Biochemist: The target is a PKD domain-containing protein from Cellulomonas: MPDVDGLCDDGTPLVYASTCEGWEPPWWRTVLEPGAAAWSPWERLDLGSCPADRLPAMTAEDFRRLALPAPVLRTQPAGDWVLVNIETVVMTDATPVVLTTDLLGVPVEVEARPTLFTYDFGDGSEPLVTRDAGRPWPDVTTYHVYERPGTAAITLTTTWSGRYRAIGASEWSDVAGTATTTTTGAPFRVEERTSRLVSGLCTDRPAPPDC

The starting antibody Fv, numbered sequentially along each chain, is: VH: EVKLEESGGGLVQPGGSMKLSCAASGFTFKEHAMDWVRQSPEKGLEWVAEILYPTSPLAIHYAESVKGRFTVSRDDSKSSVYLQMNSLRAEDTGIYYCSGYDFDYWGQGTLVTVSA VL: QVVLTQSPGIMSASPGEKVTITCSASSSVSSMYWFQQKPGTSPKLWIYSTSWLASGVPARFRGSGSGTSYSLTISRMEAEDAATYYCQQYRSNSVTFGGGTKLEIK

In silico complex, binder last:
């Protein structure tokens, strides 16, 4: 590749003001047209580039291939059964994560953050879709009330947004799409009050230890 | 480069209707939540509505001050989100922003003035 | 719904001073977001998930807090930091903003 240490028209070295670490100088061109007596004036072809400008774009497929850690699914009560007509609390962790990977031979840092939580309660009800990671008893925000006895399992689908940069760069680029992770809870029974003795409800005050 | 461009603002009388539009580019629109936020000198920033993904109606939420009067919608094929505003009141006056990519990106805003 | 109360409403700081802006929530929230806005411009996401800096935000900014008490700290004030800062939270499918803190240089 042509280097950037060319000279100005007056013979002085060409000097650039760097705008970032790892900045590379612009390409320049001159041409000799057929029949011309002299080369054309130097033309600058670009403004130089920072490492972020040279980084391949991370596609949605690249992002989805990351081993994102599925956030935990927590419930109250946490045991193997819940009661009909009583709130079953759901919660998760919305903390962003940082991963490293390789993008076409370039090592990159990826920051992923949970943006949406979808709970399938396993009873045929509509999923709960929320940005709220949830709160434990007593300040509950996200929950489900089972209306019929039976067996259920809760599936949490977490949607992630991301941004990435080359290792050592300061500038971030957004990932164009999203990724998902799935956390499936263990099956549990949904029971009526008269069919079980309970230590207490997670909505009781004070809450039982098994919440 | 991510861009969000609001349009459709202007002057409207109390009780009137108006539809705002927001065109998005530079990200995979259909996979991101979109919000409307308004700003006035009296109230500062005030969230208006969200539409999370093109899912069931449970993925659409409104501020109490606009419930029943405003309707948010999205058209993923046009990368656009809309705010239909009915029964407008003087207190709805403000700059209306659309926001996407979980509040990372904001448009320049469109002014809505509700005045007799 | 959660009410966010920012303190102070207006403050001034000299270059190099440490600045702390607080945001109190009426009920516990899981995290806090912060936005910077300069006159005539749209808000910019500044801090997300309580303590994570948005792209392009200088390292002198820090977010912290939990439960009902959150803060934005500037370790050494610079002239470009003069702006209005808003806190914001998400709980129970409702987004709310604080009333803002106007930070002035000098």
């Amino acid at each position: 590749m042509p280097d950037v240490d060319g000279l100005c028209d007056d013979g002085t070295p060409l000097v650039y003001a760097s705008t970032c670490e790892g900045w590379e100088p612009p390409w320049w061109r001159t041409v000799l047209e057929p029949g011309a007596a002299a080369w054309s004036p130097w033309e600058r072809l670009d403004l130089g580039s920072c490492p972020a400008d040279r980084l391949p774009a991370m596609t949605a497929e690249d992002f989805r291939r990351l081993a994102l850690p599925a956030p935990v699914l927590r419930t109250q009560p946490a045991g193997d059964w819940v009661l009909v007509n009583i709130e079953t609390v759901v919660m998760t962790d919305a903390t962003p994560v940082v991963l490293t990977t390789d993008l076409l031979g370039v090592p990159v840092e990826v920051e992923a953050r949970p943006t949406l939580f979808t709970y399938d309660f396993g009873d045929g009800s509509e999923p709960l879709v929320t940005r709220d990671a949830g709160r434990p008893w007593p300040d509950v925000t996200t929950y489900h009330v089972y209306e019929r006895p039976g067996t259920a399992a809760i599936t949490l689908t977490t949607t992630w947004s991301g941004r990435y940069r080359a290792i050592g760069a300061s500038e971030w680029s957004d990932v164009a799409g999203t990724a998902t992770t799935t956390t499936t809870g263990a099956p549990f029974r949904v029971e009526e009050r008269t069919s079980r003795l309970v230590s207490g409800l997670c909505t009781d005050r004070p809450a039982p230890p098994d919440c | 480069e991510v861009k969000l461009e609001e349009s459709g603002g202007g002057l409207v009388q109390p009780g009137g209707s108006m539809k705002l539009s927001c065109a998005a580019s530079g990200f995979t629109f259909k996979e991101h939540a979109m919000d409307w936020v308004r700003q006035s000198p009296e109230k500062g920033l005030e969230w208006v509505a969200e539409i999370l993904y093109p899912t069931s109606p449970l993925a659409i939420h409104y501020a109490e001050s606009v419930k029943g009067r405003f309707t948010v919608s999205r058209d993923d094929s046009k990368s656009s989100v809309y705010l239909q505003m009915n029964s407008l009141r003087a207190e709805d006056t403000g700059i209306y922003y659309c926001s996407g990519y979980d509040f990372d990106y904001w448009g320049q805003g469109t002014l809505v003035t509700v005045s007799a | 719904q959660v009410v966010l109360t920012q303190s102070p409403g207006i403050m001034s700081a000299s270059p190099g001073e440490k600045v702390t802006i607080t945001c109190s929530a009426s009920s516990s929230v899981s995290s806090m977001y912060w936005f910077q806005q300069k006159p005539g411009t749209s808000p910019k996401l500044w801090i997300y998930s309580t303590s994570w800096l948005a792209s392009g935000v200088p390292a002198r900014f820090r977010g912290s807090g939990s439960g009902t008490s959150y803060s934005l700290t500037i370790s050494r004030m610079e002239a470009e930091d003069a702006a209005t800062y808003y806190c914001q939270q998400y709980r129970s499918n409702s987004v709310t903003f604080g009333g803002g803190t106007k930070l002035e240089i000098k």

Structural biologist: All structures and binding effects here are model predictions, so experiments could disagree.

Biochemist: What do heavy-chain Ser56→Asp and light-chain Ser31→Tyr do?

Structural biologist: Ser56 grazes the target's Glu126, and Ser31 has no stable contact. The variant is predicted to bind better and becomes the working design. Tyr31 hydrogen-bonds to the target's Asp93, Ala94 and Thr95 and rests against Ala94 and Ala133. That new foothold probably outweighs placing Asp56 near the like-charged Glu126.

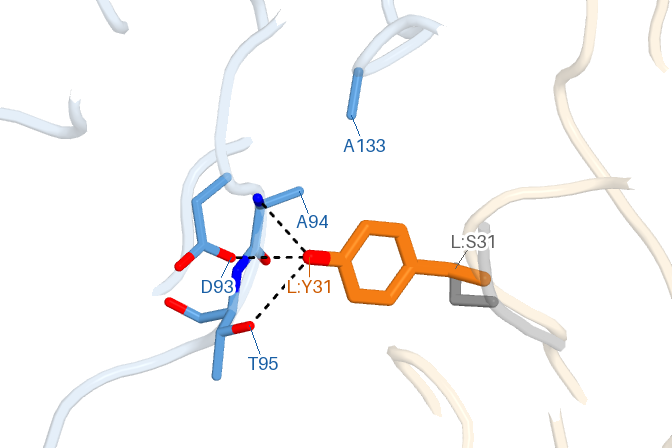
Light-chain Ser31→Tyr beside target Asp93, Ala94, Thr95 and Ala133, with the old side chain gray, the new orange and the target blue. Throughout, dashed lines are the polar contacts of just the one model drawn; the description keeps to bonds found in a majority of the models.

Biochemist: And heavy-chain Asp35→Ser with light-chain Tyr90→Leu?

Structural biologist: Both original residues meet the target's Arg131, Asp35 through a salt bridge and Tyr90 through packing. The pair is predicted to be very harmful. No reliable pose emerges, perhaps because Arg131 loses two partners at once.

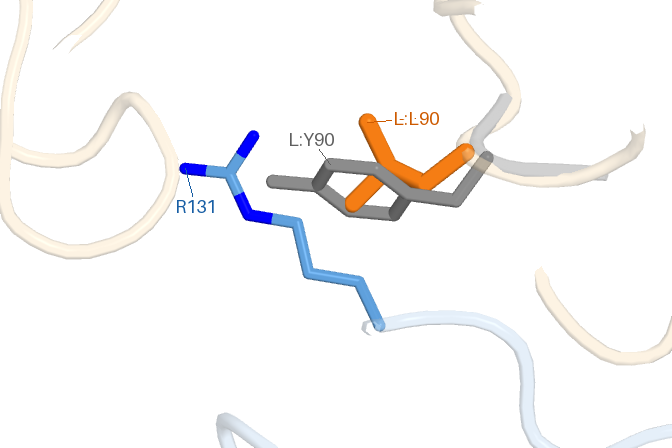
Light-chain Tyr90→Leu near target Arg131, overlaid on the working design's pose.

Biochemist: How about heavy-chain Ala33→Trp and light-chain Ser92→Asn?

Structural biologist: Ala33 brushes the target's Arg131, while Ser92's backbone hydrogen-bonds to its Asp132. This is a poorer predicted binder. Trp33 reaches target Leu116 and Arg131, and Asn92 adds Thr141, but heavy-chain Asp102 loses its salt bridge to Arg131. The bulky indole may disturb that arginine's surroundings.

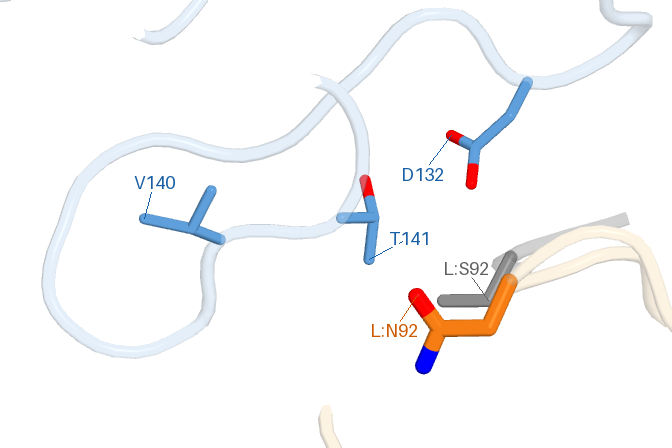
Light-chain Ser92→Asn with target Asp132, Val140 and Thr141.

Biochemist: What about arginines, heavy-chain His32→Arg and light-chain Trp52→Arg?

Structural biologist: His32 lies against the target's Thr178, and Trp52 covers its Pro96, Val98 and Glu111. Binding is predicted to weaken. Arg32 gains hydrogen bonds and Arg52 pairs with Glu111, but Arg52 also approaches the target's positive Arg163. Repulsion and lost aromatic packing could outweigh the gains.

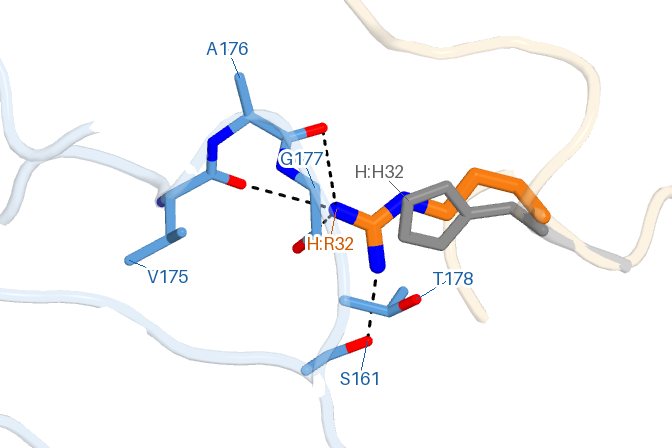
Heavy-chain His32→Arg with target Ser161 and Val175 through Thr178.

Biochemist: Suppose we take heavy-chain Asp35→Trp and light-chain Ser49→Gln?

Structural biologist: Asp35 pairs with the target's Arg131, and Ser49 touches its Pro96. These changes are predicted to destabilize the complex severely. Gln49 finds backbone hydrogen bonds, but Trp35 merely leans on Arg131, and heavy-chain Glu50 loses its salt bridge there too. That arginine seems to need acidic partners.

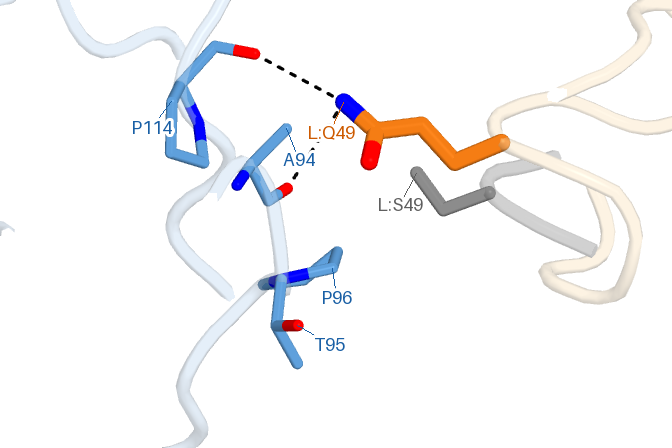
Light-chain Ser49→Gln with target Ala94, Thr95, Pro96 and Pro114.

Biochemist: What happens with heavy-chain Tyr105→His and light-chain Tyr90→Lys?

Structural biologist: Tyr105 hydrogen-bonds to the target's Asp174, and Tyr90 flanks its Arg131. The variant is predicted to bind far worse. Its pose is too uncertain to interpret, though lysine beside arginine could be repulsive.

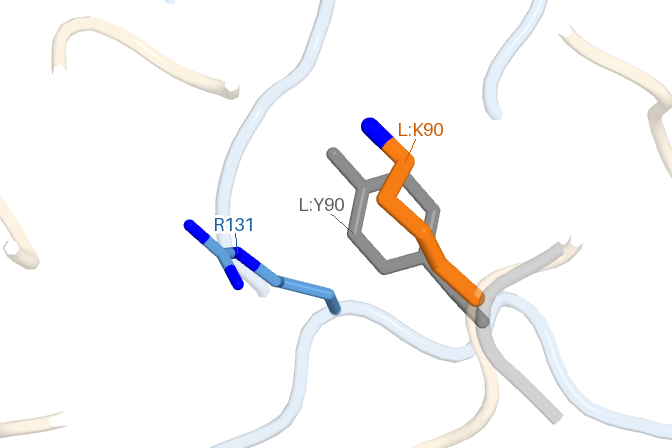
Light-chain Tyr90→Lys near target Arg131, overlaid on the working design's pose.

Biochemist: And light-chain Ser55→Thr with Ser92→Arg?

Structural biologist: Ser55 hydrogen-bonds to the target's Arg163 and touches Trp172; Ser92's backbone binds Asp132. Together the changes are predicted to weaken binding sharply. Thr55 keeps the hydrogen bond but loses Trp172, while Arg92 adds contacts with target Val140 and Thr141. The contacts don't explain so large a drop.

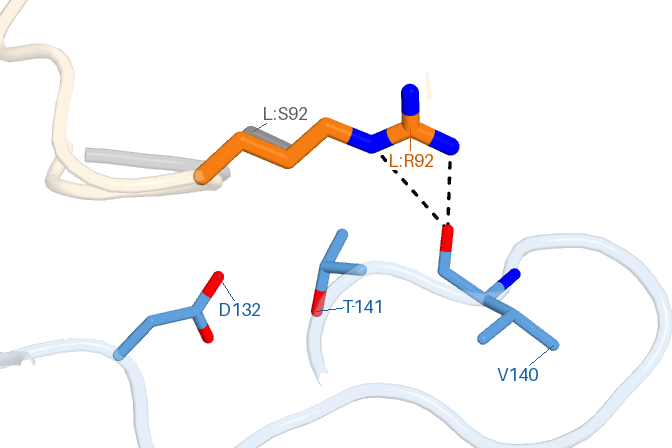
Light-chain Ser92→Arg with target Asp132, Val140 and Thr141.

Biochemist: How do heavy-chain His32→Phe and Tyr53→Val fare?

Structural biologist: His32 touches the target's Thr178, and Tyr53 sits against its Leu116 and Val129. The pair is predicted to be helpful and enters the working design. Phe32 spreads across target Ala176, Gly177 and Thr178, whereas Val53 makes only faint contact. A nonpolar ring plausibly suits that stretch of small residues, though neither change is isolated.

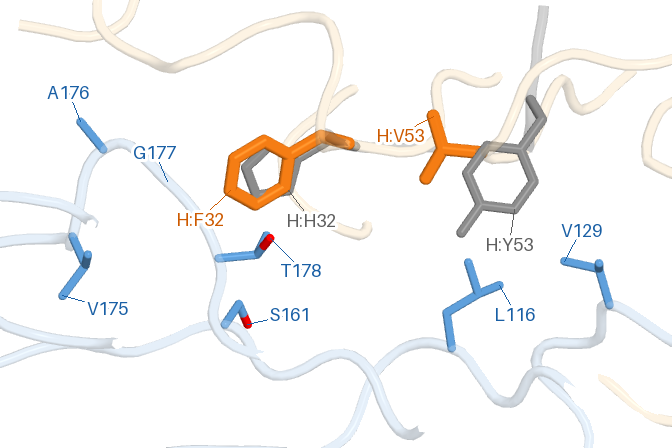
Heavy-chain His32→Phe and Tyr53→Val with target Leu116, Val129 and Ala176 through Thr178.

Biochemist: What of heavy-chain Asp102→Tyr and light-chain Ser55→Ile?

Structural biologist: Asp102 contacts the target's Thr115 and, through its backbone, Arg113. Ser55 meets its Arg163 and Trp172. This variant is predicted to bind worse. Both replacements retain packing but lose a hydrogen bond to an arginine, suggesting that added bulk cannot replace those polar links.

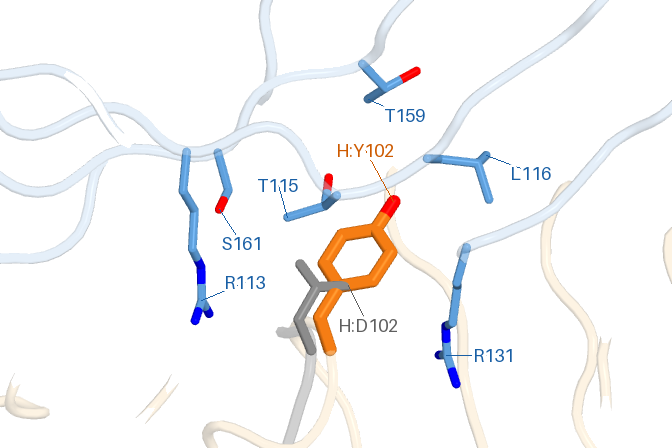
Heavy-chain Asp102→Tyr with target Arg113, Thr115, Arg131 and Ser161.

Biochemist: And heavy-chain Asp56→Tyr with light-chain Ser55→Val?

Structural biologist: Asp56 lies near the target's Glu126, and Ser55 bonds to its Arg163. The result is a much poorer predicted binder, with no dependable pose. Threonine, isoleucine and valine all branch next to the backbone, so light-chain position 55 may lack room for that shape, although each comes with another change.

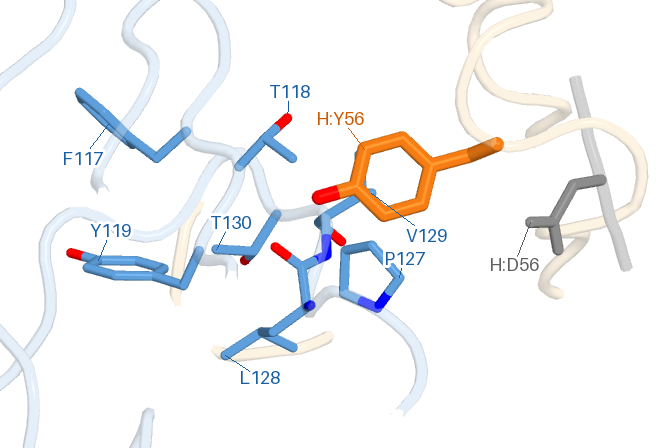
Heavy-chain Asp56→Tyr near target Pro127 through Thr130, overlaid on the working design's pose.

Biochemist: What follows from heavy-chain Leu52→Gln and light-chain Arg91→Thr?

Structural biologist: Leu52 nestles against the target's Leu116, Val129 and Arg131. Arg91 pairs with target Asp139 and touches Thr141, but sits near Arg135. The changes are predicted to be strongly harmful. The pose shifts, Gln52 retains only Val129, and Thr91 hardly reaches the target. Losing packing at two sites is a likely cause.

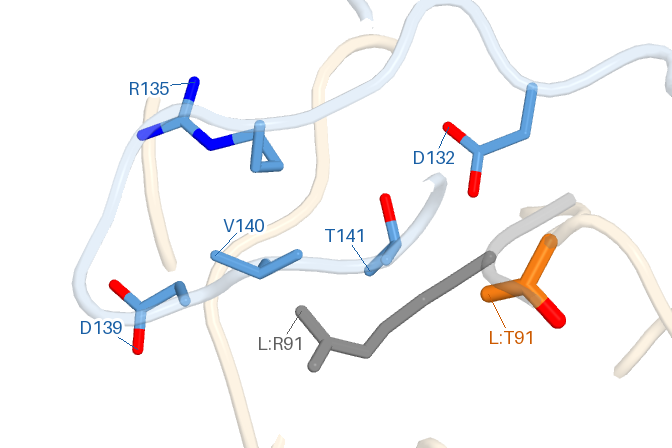
Light-chain Arg91→Thr with target Asp132, Arg135, Asp139 and Thr141.

Biochemist: How about light-chain Trp52→Asn and Asn93→Gln?

Structural biologist: Trp52 covers the target's Pro96, Val98 and Glu111, and Asn93 hydrogen-bonds to its Thr130. The complex is predicted to be destabilized. Asn52 bonds to Glu111 but leaves the nonpolar patch, and Gln93 loses Thr130. As with arginine, a polar contact seems a poor substitute for the tryptophan's broad face.

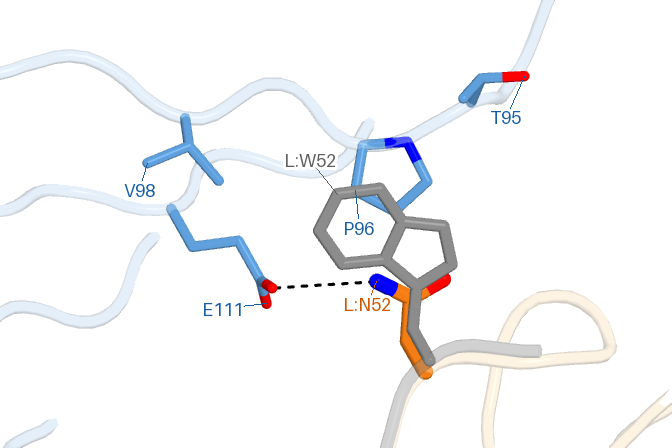
Light-chain Trp52→Asn with target Thr95, Pro96, Val98 and Glu111.

Biochemist: And light-chain Arg91→Tyr with Ser92→Gly?

Structural biologist: Arg91 has the target's Asp139, Thr141 and like-charged Arg135 around it, and Ser92's backbone binds Asp132. The pair is predicted to strengthen binding and joins the working design. Tyr91 lies against Arg135 and Thr141, Gly92 bonds to both Thr130 and Asp132, and light-chain Ser28 now engages Arg135 and Asp139. Replacing repulsion with ring packing probably repays the lost salt bridge.

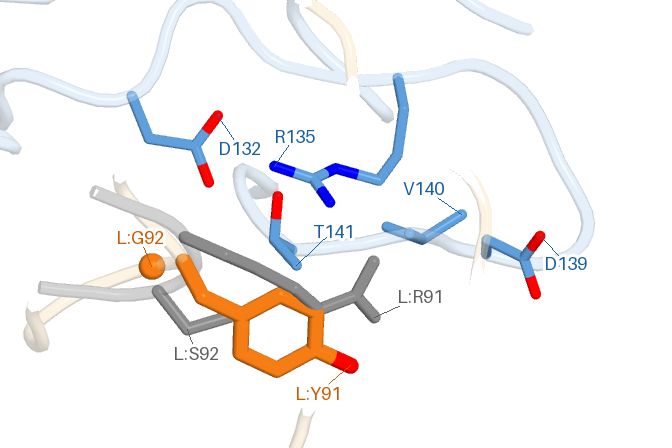
Light-chain Arg91→Tyr and Ser92→Gly with target Asp132, Arg135, Asp139 and Thr141.

Biochemist: What do heavy-chain Tyr101→His and light-chain Leu53→Phe do?

Structural biologist: Tyr101 touches the target's Ser161 and Asp174 and bonds to the backbone of Gly162 and Val175. Leu53's backbone binds target Arg163. The changes are predicted to be harmless but no improvement, so the working design stays. Phe53 keeps the backbone bond, while His101 loses most contact. A regained salt bridge from heavy-chain Asp102 to target Arg131 may compensate.

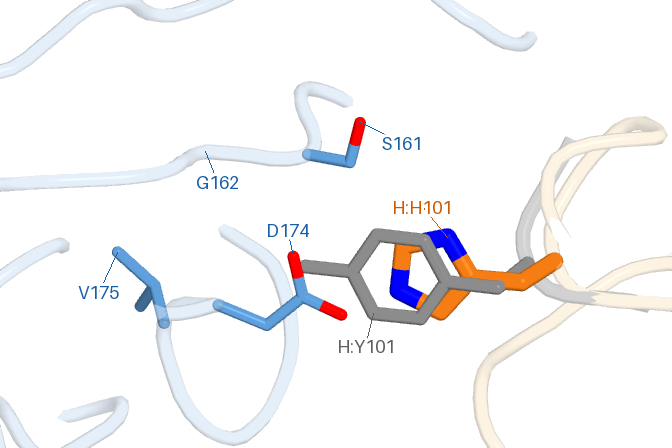
Heavy-chain Tyr101→His with target Ser161, Gly162, Asp174 and Val175.

Biochemist: What about the reversions, light-chain Tyr31→Ser and Gly92→Ser?

Structural biologist: Tyr31 engages the target's Ala94, Thr95 and Ala133, and Gly92's backbone binds its Thr130 and Asp132. Reverting them is predicted to weaken binding. Ser92 preserves both bonds, whereas Ser31 holds no lasting contact, which points to the tyrosine as the likelier loss.

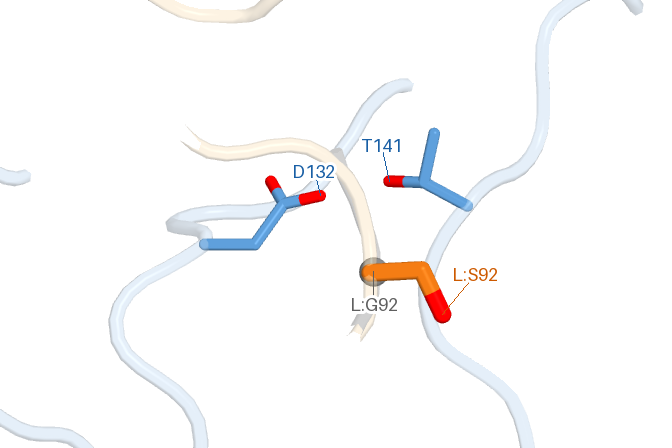
Light-chain Gly92→Ser with target Asp132 and Thr141.

Biochemist: And heavy-chain Tyr101→Thr with light-chain Ser28→Asn?

Structural biologist: Tyr101 contacts the target's Ser161, Gly162, Asp174 and Val175; Ser28 meets its Arg135 and Asp139. Predicted binding is about unchanged, and neither change is kept. Thr101 only skims target Arg113, while Asn28 adds a hydrogen bond to Asp139. With the histidine variant, this suggests Tyr101 matters less than its contacts imply.

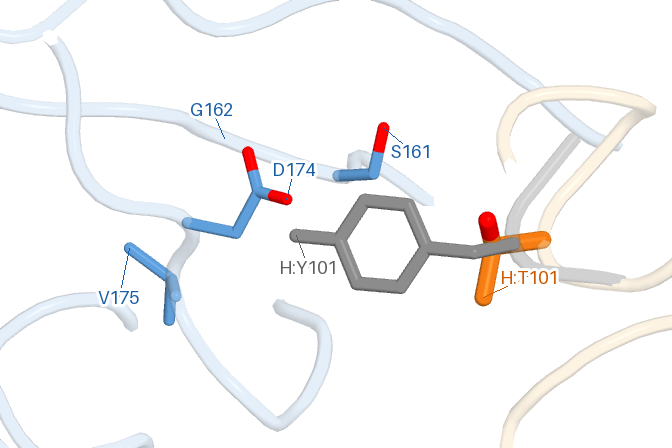
Heavy-chain Tyr101→Thr with target Ser161, Gly162, Asp174 and Val175.

Biochemist: How do light-chain Tyr48→Trp and Tyr90→Asn fare?

Structural biologist: Tyr48, in the framework, touches the target's Pro96 and Arg113 and hydrogen-bonds to Glu111 and Arg163. Tyr90 lies against target Arg131 and Asp132, its backbone binding Arg135. The variant is predicted to bind much worse. Trp48 keeps the packing but loses both hydrogen bonds, and Asn90 scarcely makes contact. Either loss could be responsible.

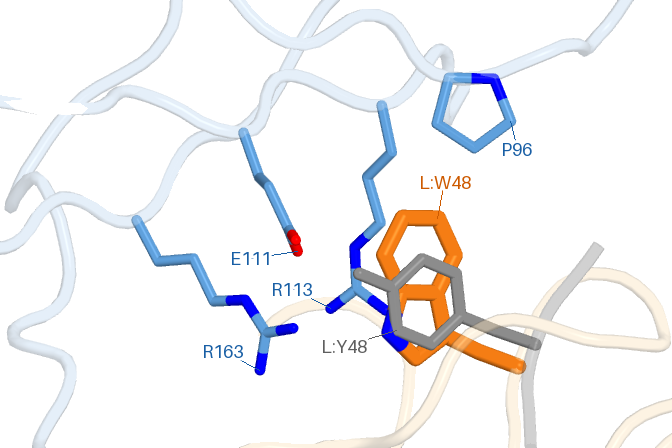
Light-chain Tyr48→Trp with target Pro96, Glu111, Arg113 and Arg163.

Biochemist: Which design comes out best overall?

Structural biologist: The one carrying heavy-chain His32→Phe, Tyr53→Val and Ser56→Asp with light-chain Ser31→Tyr, Arg91→Tyr and Ser92→Gly. It is predicted to bind far better than the start, with a confidently modelled interface: VH: EVKLEESGGGLVQPGGSMKLSCAASGFTFKEFAMDWVRQSPEKGLEWVAEILVPTDPLAIHYAESVKGRFTVSRDDSKSSVYLQMNSLRAEDTGIYYCSGYDFDYWGQGTLVTVSA VL: QVVLTQSPGIMSASPGEKVTITCSASSSVSYMYWFQQKPGTSPKLWIYSTSWLASGVPARFRGSGSGTSYSLTISRMEAEDAATYYCQQYYGNSVTFGGGTKLEIK

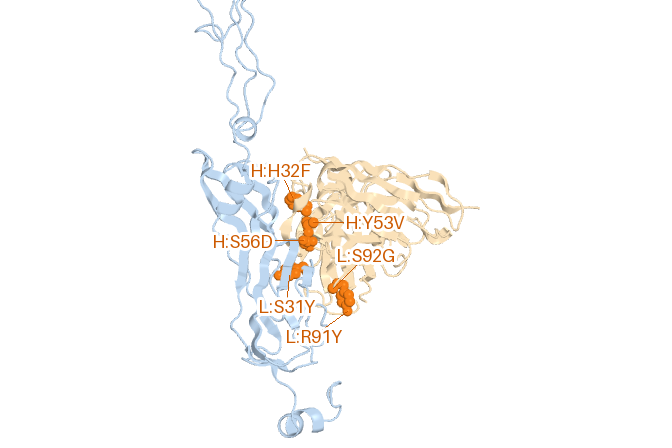
The final complex, with the target pale blue, the binder pale orange and side chains that differ from the start as orange spheres.

Biochemist: So what does this target want from a binder?

Structural biologist: The predictions favor surrounding the target's Arg131 with acids at heavy-chain 35 and 50, leucine at heavy-chain 52 and tyrosine at light-chain 90. They also favor aromatic rings at light-chain 31 against target Ala94 and Ala133, light-chain 52 over Pro96 and Val98, light-chain 91 against Arg135, and heavy-chain 32 along Ala176 to Thr178. Light-chain Tyr48 and Ser55 and heavy-chain Asp102 supply polar links to target Glu111, Arg163 and Arg113. Heavy-chain 101 appears tolerant.

Because the changes come in pairs, individual roles remain inferences. Still, the predictions argue against removing Arg131's partners, putting positive charge beside the target's arginines, placing branched or bulky side chains at light-chain 55 or 92, and trading broad ring packing for a single polar contact.